Side-chain edits in a minibinder against a STAS/SEC14 domain-containing protein

The target was a STAS/SEC14 domain-containing protein from Hymenobacteraceae, possibly a single domain of it.

Target sequence: MSQLTTAHATMSWREEDSVLIAKWCGAVFSRELKQIAQALLEKTQEFKLNKWFLHLEEMQDIDFQDENWLSTVWLENFLSLPIYKLALIPSQYLDNQMSIEQLIKVAQVMKPLEVQYFTEEQEALSWLNEKANTDPLAYFTQN

Starting binder sequence: MSELELRRIRRRRRRQEIMDNVVEKAAKEYRRARDDSDDDDDDAEARARAAFLRAISSAIQLLYNL

Backbone model:
Amino acid sequence: MSQLTTAHATMSWREEDSVLIAKWCGAVFSRELKQIAQALLEKTQEFKLNKWFLHLEEMQDIDFQDENWLSTVWLENFLSLPIYKLALIPSQYLDNQMSIEQLIKVAQVMKPLEVQYFTEEQEALSWLNEKANTDPLAYFTQN
Amino acid sequence: MSELELRRIRRRRRRQEIMDNVVEKAAKEYRRARDDSDDDDDDAEARARAAFLRAISSAIQLLYNL
């Protein structure tokens, strides 16, 4: 498993599962946030990954300038990636979680993206690696 | 809960309501522009995407100033 570490976050990827895993390990401020956000794009492109797991429990509030950058410059680059599944453990900070949910809402307007929240990493990774859709509930909602 | 915290919560709710309205309107315009373009017109979809993101950025800037 290849890995990249910043001061308050770790990132790893599993090419065999086509998944990128990013975890916040402490408070992350604007410069480090941008560093992590750019690395997400770069590693996804480099290794042609198509699924993300984001562990955001320790992620602190995003200020408006960072929110604007993420929702415009960063998001435009994200849209070109082959990511179709996103699993999250939500931030424990309500304001930050609301900002993240807004970003996902904006992304889903322009990109078919399946998003789900979990409380534990193993559940998130299991869901990400499920085979293509034989979900009984999805079958019923198509009727 | 302090008065400052209550004002922060109300401001956030107002900002979220405004942003939801902007996203809904911009999404309708984006989907219309995408659906009206020829299938292989990459420039048209790129223009529609850029217009959508400009609308979002404008809303964030407005809300940043109150």

All structures and binding outcomes here were computed, not measured.

The first mutant carried Y64S, and in simulations it was predicted to bind about as favorably as the starting design, which served as the reference, the best design so far. Binder Y64, in helix 2, had rested against the target's F64. Serine removed that aromatic ring, and the mutant could not be placed reliably, so the contacts did not explain the tie. The reference was kept.

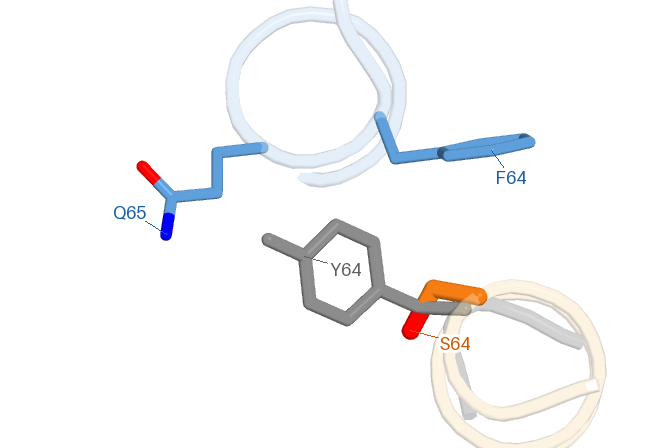
Y64S near target F64 and Q65, with the old side chain in gray, the new one in orange and target residues in blue. Throughout, dashed lines are the polar contacts of just the one model drawn; some don't hold up in repeat predictions, and the text doesn't count them.

For A27Y with Y30L, the predicted binding outlook was negative. In helix 1, A27 had touched target V109, while Y30 lay against V109 and M110. The mutant's pose was uncertain. A bulky ring at 27 may have crowded the interface, or leucine at 30 may have covered less of it.

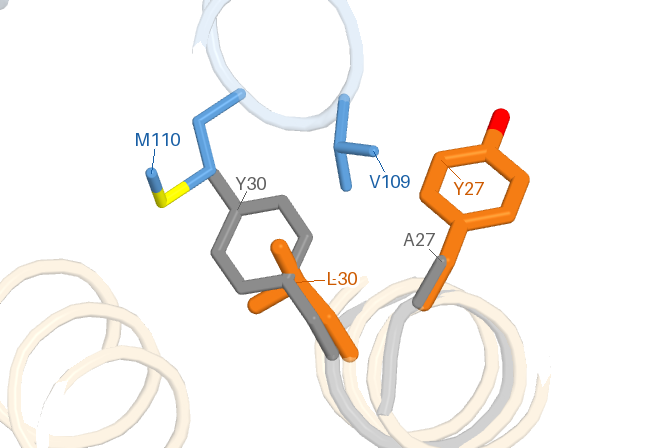
A27Y and Y30L laid onto the reference pose, near target V109 and M110.

The model suggested that L53H left affinity lower than before. L53, in helix 2, had packed against target E76 and M110. No dependable pose emerged, but a polar histidine ring was plausibly a poorer neighbor for methionine than a nonpolar leucine.

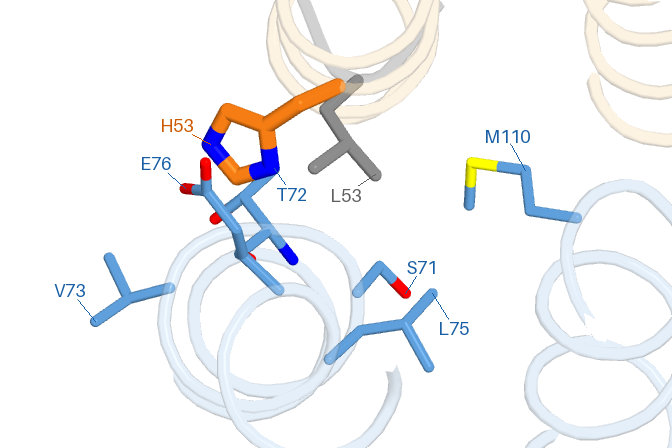
L53H laid onto the reference pose, near target S71, T72, V73, L75, E76 and M110.

Q61H and Y64I were tested together, and the predicted verdict was a loss. In helix 2, Q61 had only grazed target N68, and Y64 had met target F64. The new arrangement was unresolved. Although serine had been tolerated at 64, isoleucine might behave differently, so histidine could not be singled out.

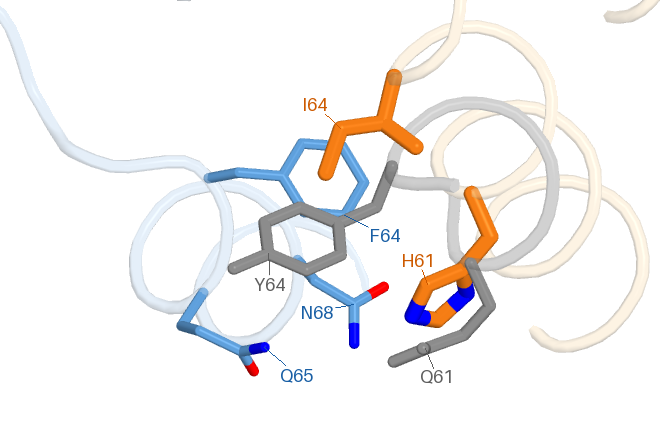
Q61H and Y64I near target F64, Q65 and N68.

In simulations, the mutant with R49S and F52L was predicted to bind less favorably than the reference. Both positions lay in helix 2, where R49 had leaned on target L79 and M110, and F52 on V106, V109 and M110. The model gave no firm placement, but shortening both side chains probably left this hydrophobic patch less well covered.

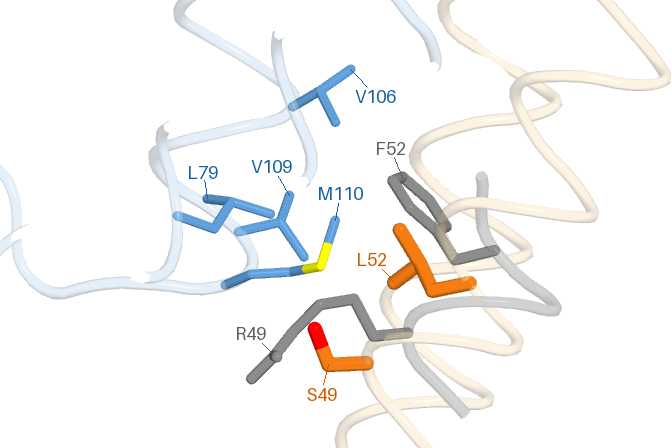
R49S and F52L near target L79, V106, V109 and M110.

The computed outlook for F52Y alone was negative. The edit added just a hydroxyl to the ring that had sat among target V106, V109 and M110. Burying a hydroxyl without a hydrogen-bond partner is costly, which could explain the result, though there was no trustworthy pose to confirm it.

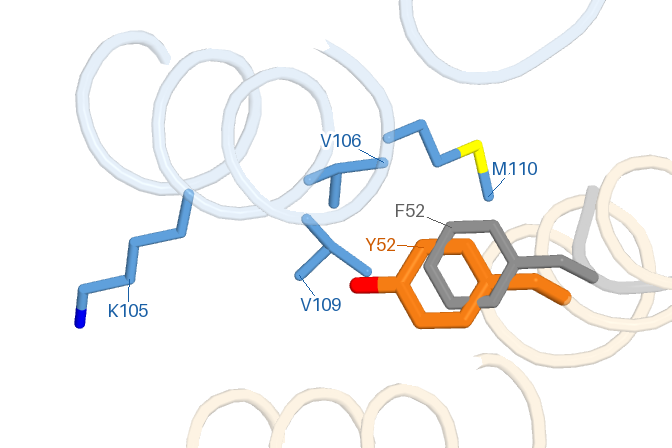
F52Y near target K105, V106, V109 and M110.

According to the model, D38G left predicted affinity about where it was. Position 38 lay in the binder's loop, and neither aspartate nor glycine made lasting contact with the target. Elsewhere, binder I60 lost touch with target E67 at no evident cost. The edit was not kept.

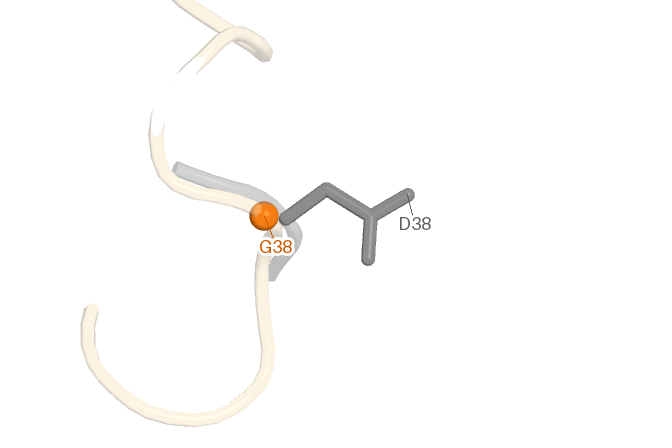
D38G, with no target residue close enough to be drawn.

The next mutant carried R15Q, and its predicted verdict was neutral. Neither the charged arginine nor the uncharged glutamine at this helix 1 position consistently engaged the target. Binder R12 gained a hydrogen bond to target S99, but the reference stood.

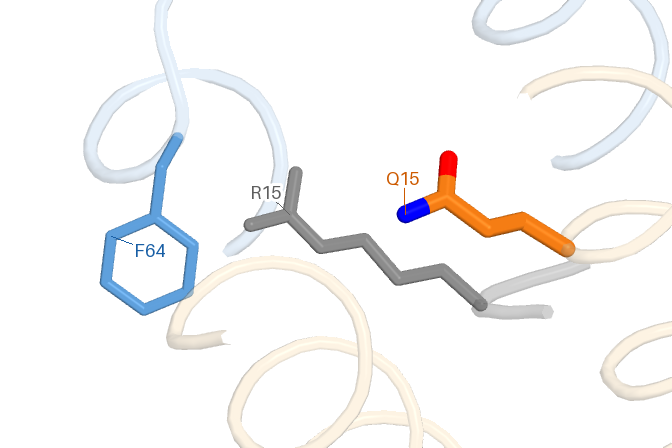
R15Q near target F64.

The mutant with Y30W and Y64V was computed to bind less favorably than the reference. It put a larger ring where Y30 had met target V109 and M110, and a small branched side chain where Y64 had met target F64. With two changes and a doubtful pose, the cause remained open.

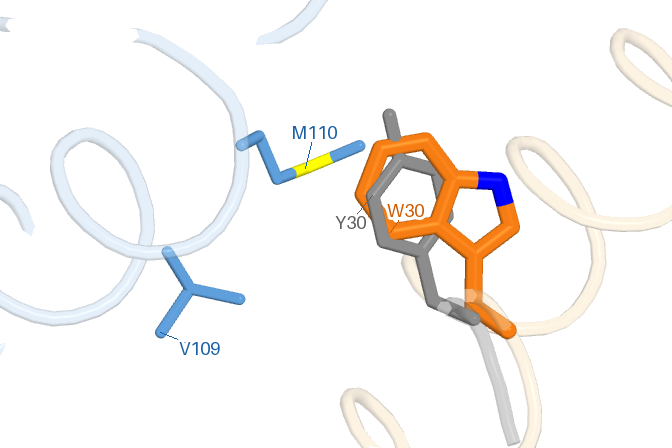
Y30W near target V109 and M110.

For Y30F with Y64I, the modelled outlook was negative. Phenylalanine kept the ring that had faced target V109 and M110 but dropped its hydroxyl, while isoleucine removed the ring beside target F64. The complex was again poorly defined. Y64I had now appeared in two losing mutants, so this was no clean test of the hydroxyl.

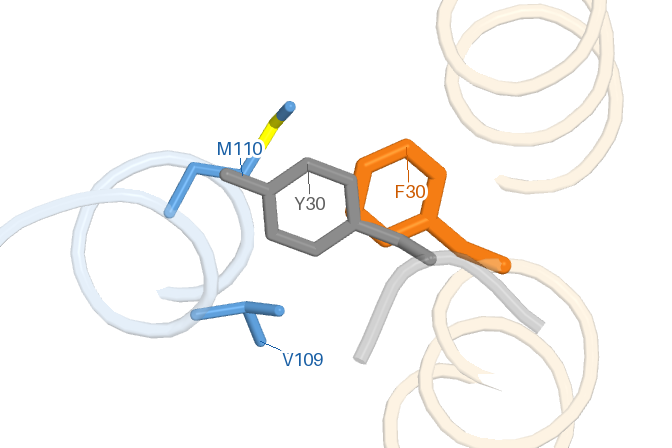
Y30F near target V109 and M110.

The model suggested that L63Q left affinity essentially unchanged. Neither side chain at this helix 2 position held a contact with the target, which probably explained why a polar replacement was tolerated. Binder I60 again slipped away from target E67, and the edit was set aside.

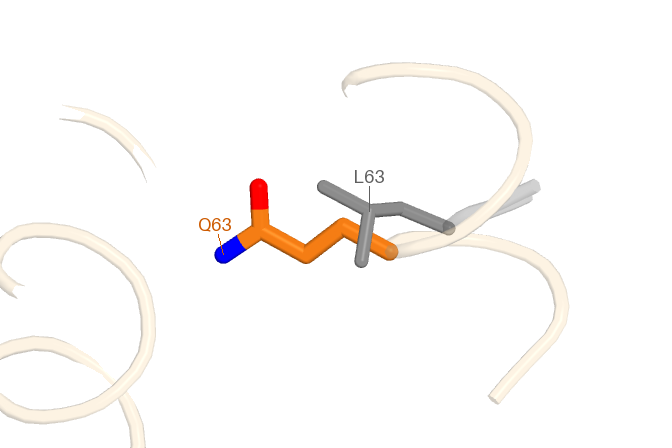
L63Q, with no target residue close enough to be drawn.

Y30E and R49K together drew a predicted verdict of a loss. Glutamate put a negative charge where Y30 had covered target V109 and M110. Lysine kept the positive charge of R49, which had lain along target L79 and M110, but had less reach. The pose was unreliable, though a carboxylate seemed ill suited to such nonpolar neighbors.

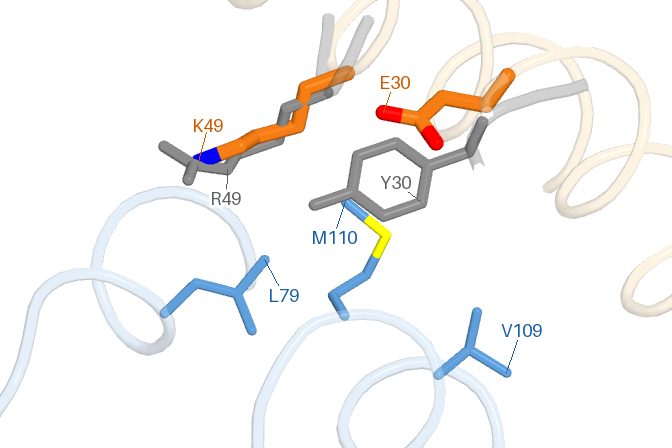
Y30E and R49K near target L79, V109 and M110.

From simulations of the complex, the mutant with F52K and S57K was expected to bind less favorably than the reference. One lysine replaced the ring against target V106, V109 and M110, and the other replaced a helix 2 serine that had hydrogen-bonded to target N68. No clear binding mode was found. Charge at the hydrophobic patch, loss of the hydrogen bond, or both could have been responsible.

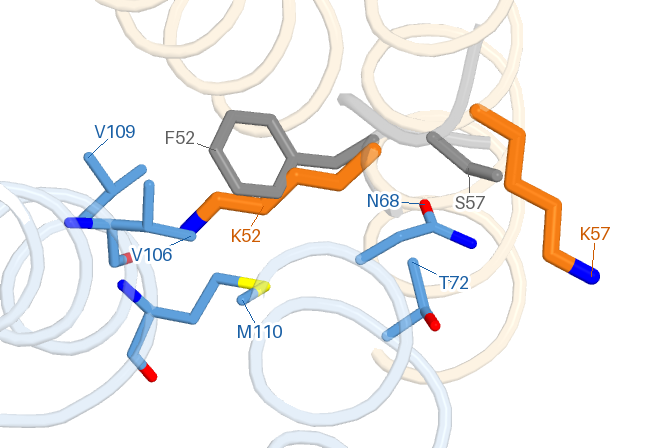
F52K and S57K laid onto the reference pose, near target N68, T72, V106, V109 and M110.

The predicted outlook for Q16K with R31H, both in helix 1, was positive. Q16 had hydrogen-bonded to target Q102, whereas K16 only brushed M98. R31 had made no persistent contact, but H31 settled against target V109, extending the binder's coverage of the hydrophobic patch. That was a plausible source of the gain, although neither edit was tested alone. This mutant became the reference.

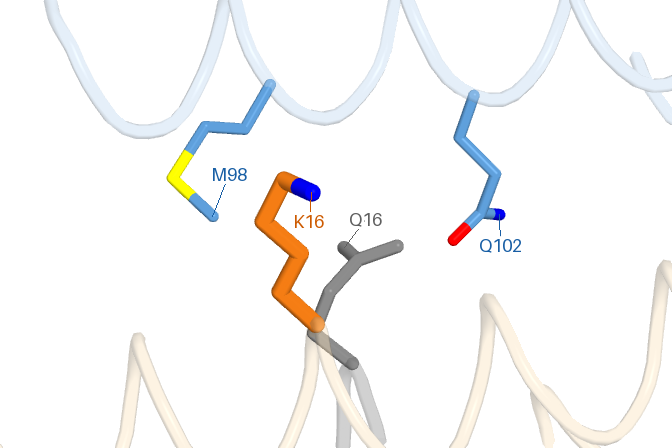
Q16K near target M98 and Q102.

The model suggested that V23I left affinity much higher than before. In helix 1, V23 had packed against target K105. Isoleucine, one carbon larger, kept that contact and also reached V106. It probably filled a gap, burying more nonpolar surface while keeping valine's branched shape. The edit was carried into the new reference.

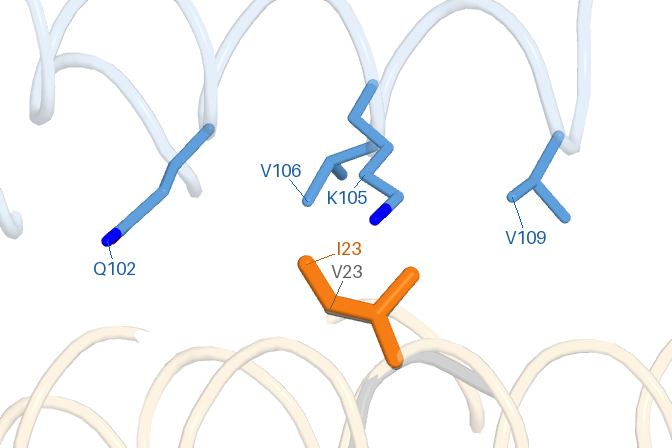
V23I near target Q102, K105, V106 and V109.

A27G was tested next, and the predicted verdict was a gain. Alanine had pressed on target V109, whereas glycine scarcely reached it. Binder H31 gained a hydrogen bond to the backbone of V109 and binder I60 packed against target E67, although binder Y30 lost its contact with V109. Glycine usually destabilizes a helix, but removing the methyl may have let helix 1 settle more comfortably against the target. The mutant became the reference.

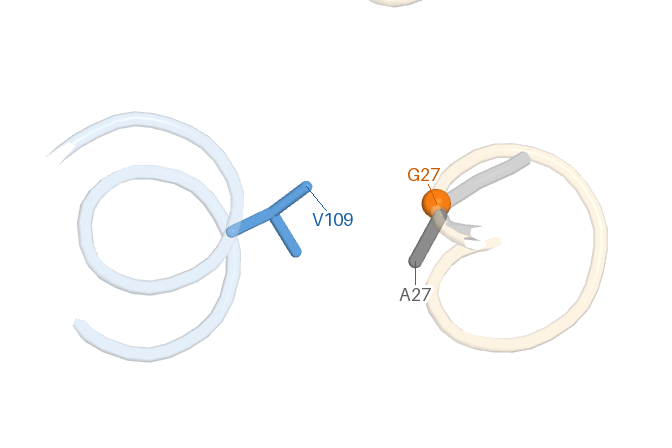
A27G near target V109.

In simulations, the mutant with G27I and S57Q was predicted to bind far less favorably than the reference. I27 packed against target V109, and Q57 lay on T72 and hydrogen-bonded to E76, replacing the serine's bond to N68. The whole binder shifted. Its R12, R13 and K16 formed salt bridges with target D61, D95 and E67, respectively, and K16 moved away from the like charge of target K105, but R12 lost its packing on target L94 and M98. Either larger side chain could have displaced the binder, and the new salt bridges evidently did not compensate. Both edits were discarded.

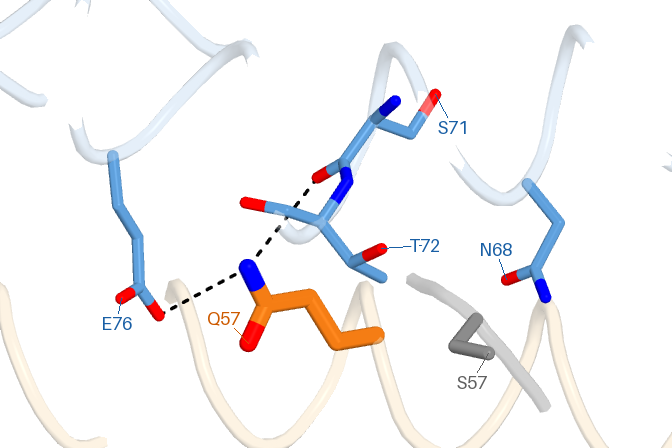
S57Q near target N68, S71, T72 and E76.

For K25T with Q61F, the computed outlook was positive. Position 25, in helix 1, had no stable target contact before or after. In the reference, Q61 had rested on target F64, and F61 packed against both F64 and N68. Binder Y30 also regained its contact with target V109. A ring beside the target's phenylalanine offered a reasonable explanation, though its effect was not separated from that of K25T. Both edits were kept.

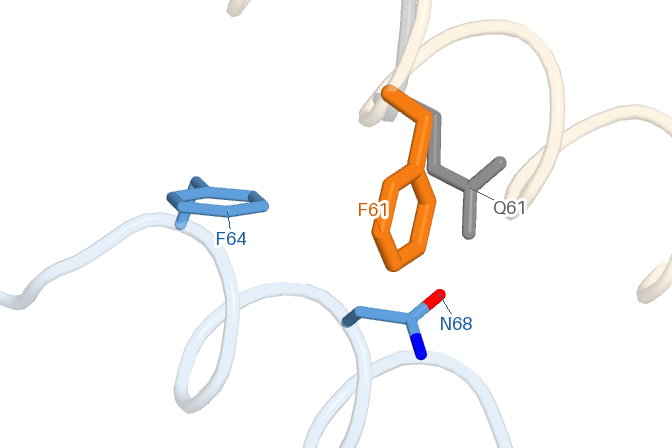
Q61F near target F64 and N68.

That mutant was the best design overall, carrying Q16K, V23I, K25T, A27G, R31H and Q61F. It was predicted to bind far better than the starting design, with a confidently modelled interface.

Final binder sequence: MSELELRRIRRRRRRKEIMDNVIETAGKEYHRARDDSDDDDDDAEARARAAFLRAISSAIFLLYNL

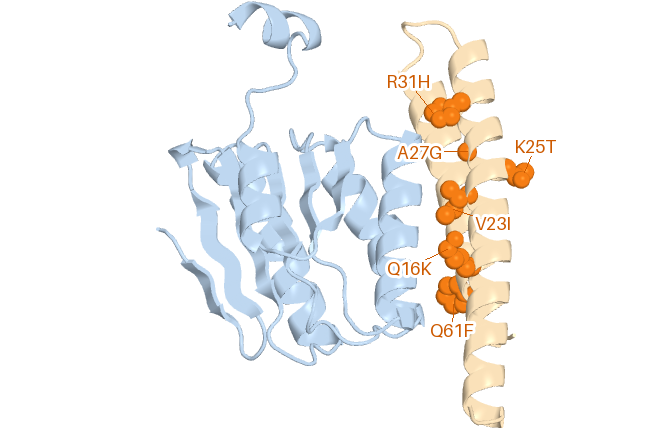
The final complex, with the target in pale blue, the binder in pale orange and the side chains that differ from the start as orange spheres.

Overall, the predictions favored close, mostly nonpolar coverage of target V106, V109 and M110. The binder supplied it with F52 at the center, surrounded by I23, Y30, H31, L53 and I56, with H31 also hydrogen-bonding to the target backbone. The clearest single gain came from isoleucine at 23. Position 27 did best as glycine, apparently needing room more than contact. Tyrosine at 52 and histidine at 53 each lowered predicted binding, arguing against polar groups there. Every mutant that replaced Y30 or R49 also fared worse, though always with a second edit.

Around that core, the favored design kept a small serine at 57 to hydrogen-bond with target N68, I60 against target E67 and N68, and aromatic rings at 61 and 64 against target F64, although the ring at 64 seemed dispensable in the starting design. Binder R12, D20 and R49 formed salt bridges with target D95, K105 and E76, respectively. Edits at binder positions 15, 38 and 63 made little predicted difference. The main things to avoid appeared to be polar or charged groups in the hydrophobic core, and added bulk at 27 or 57, which was tried only in paired edits and always lowered predicted binding.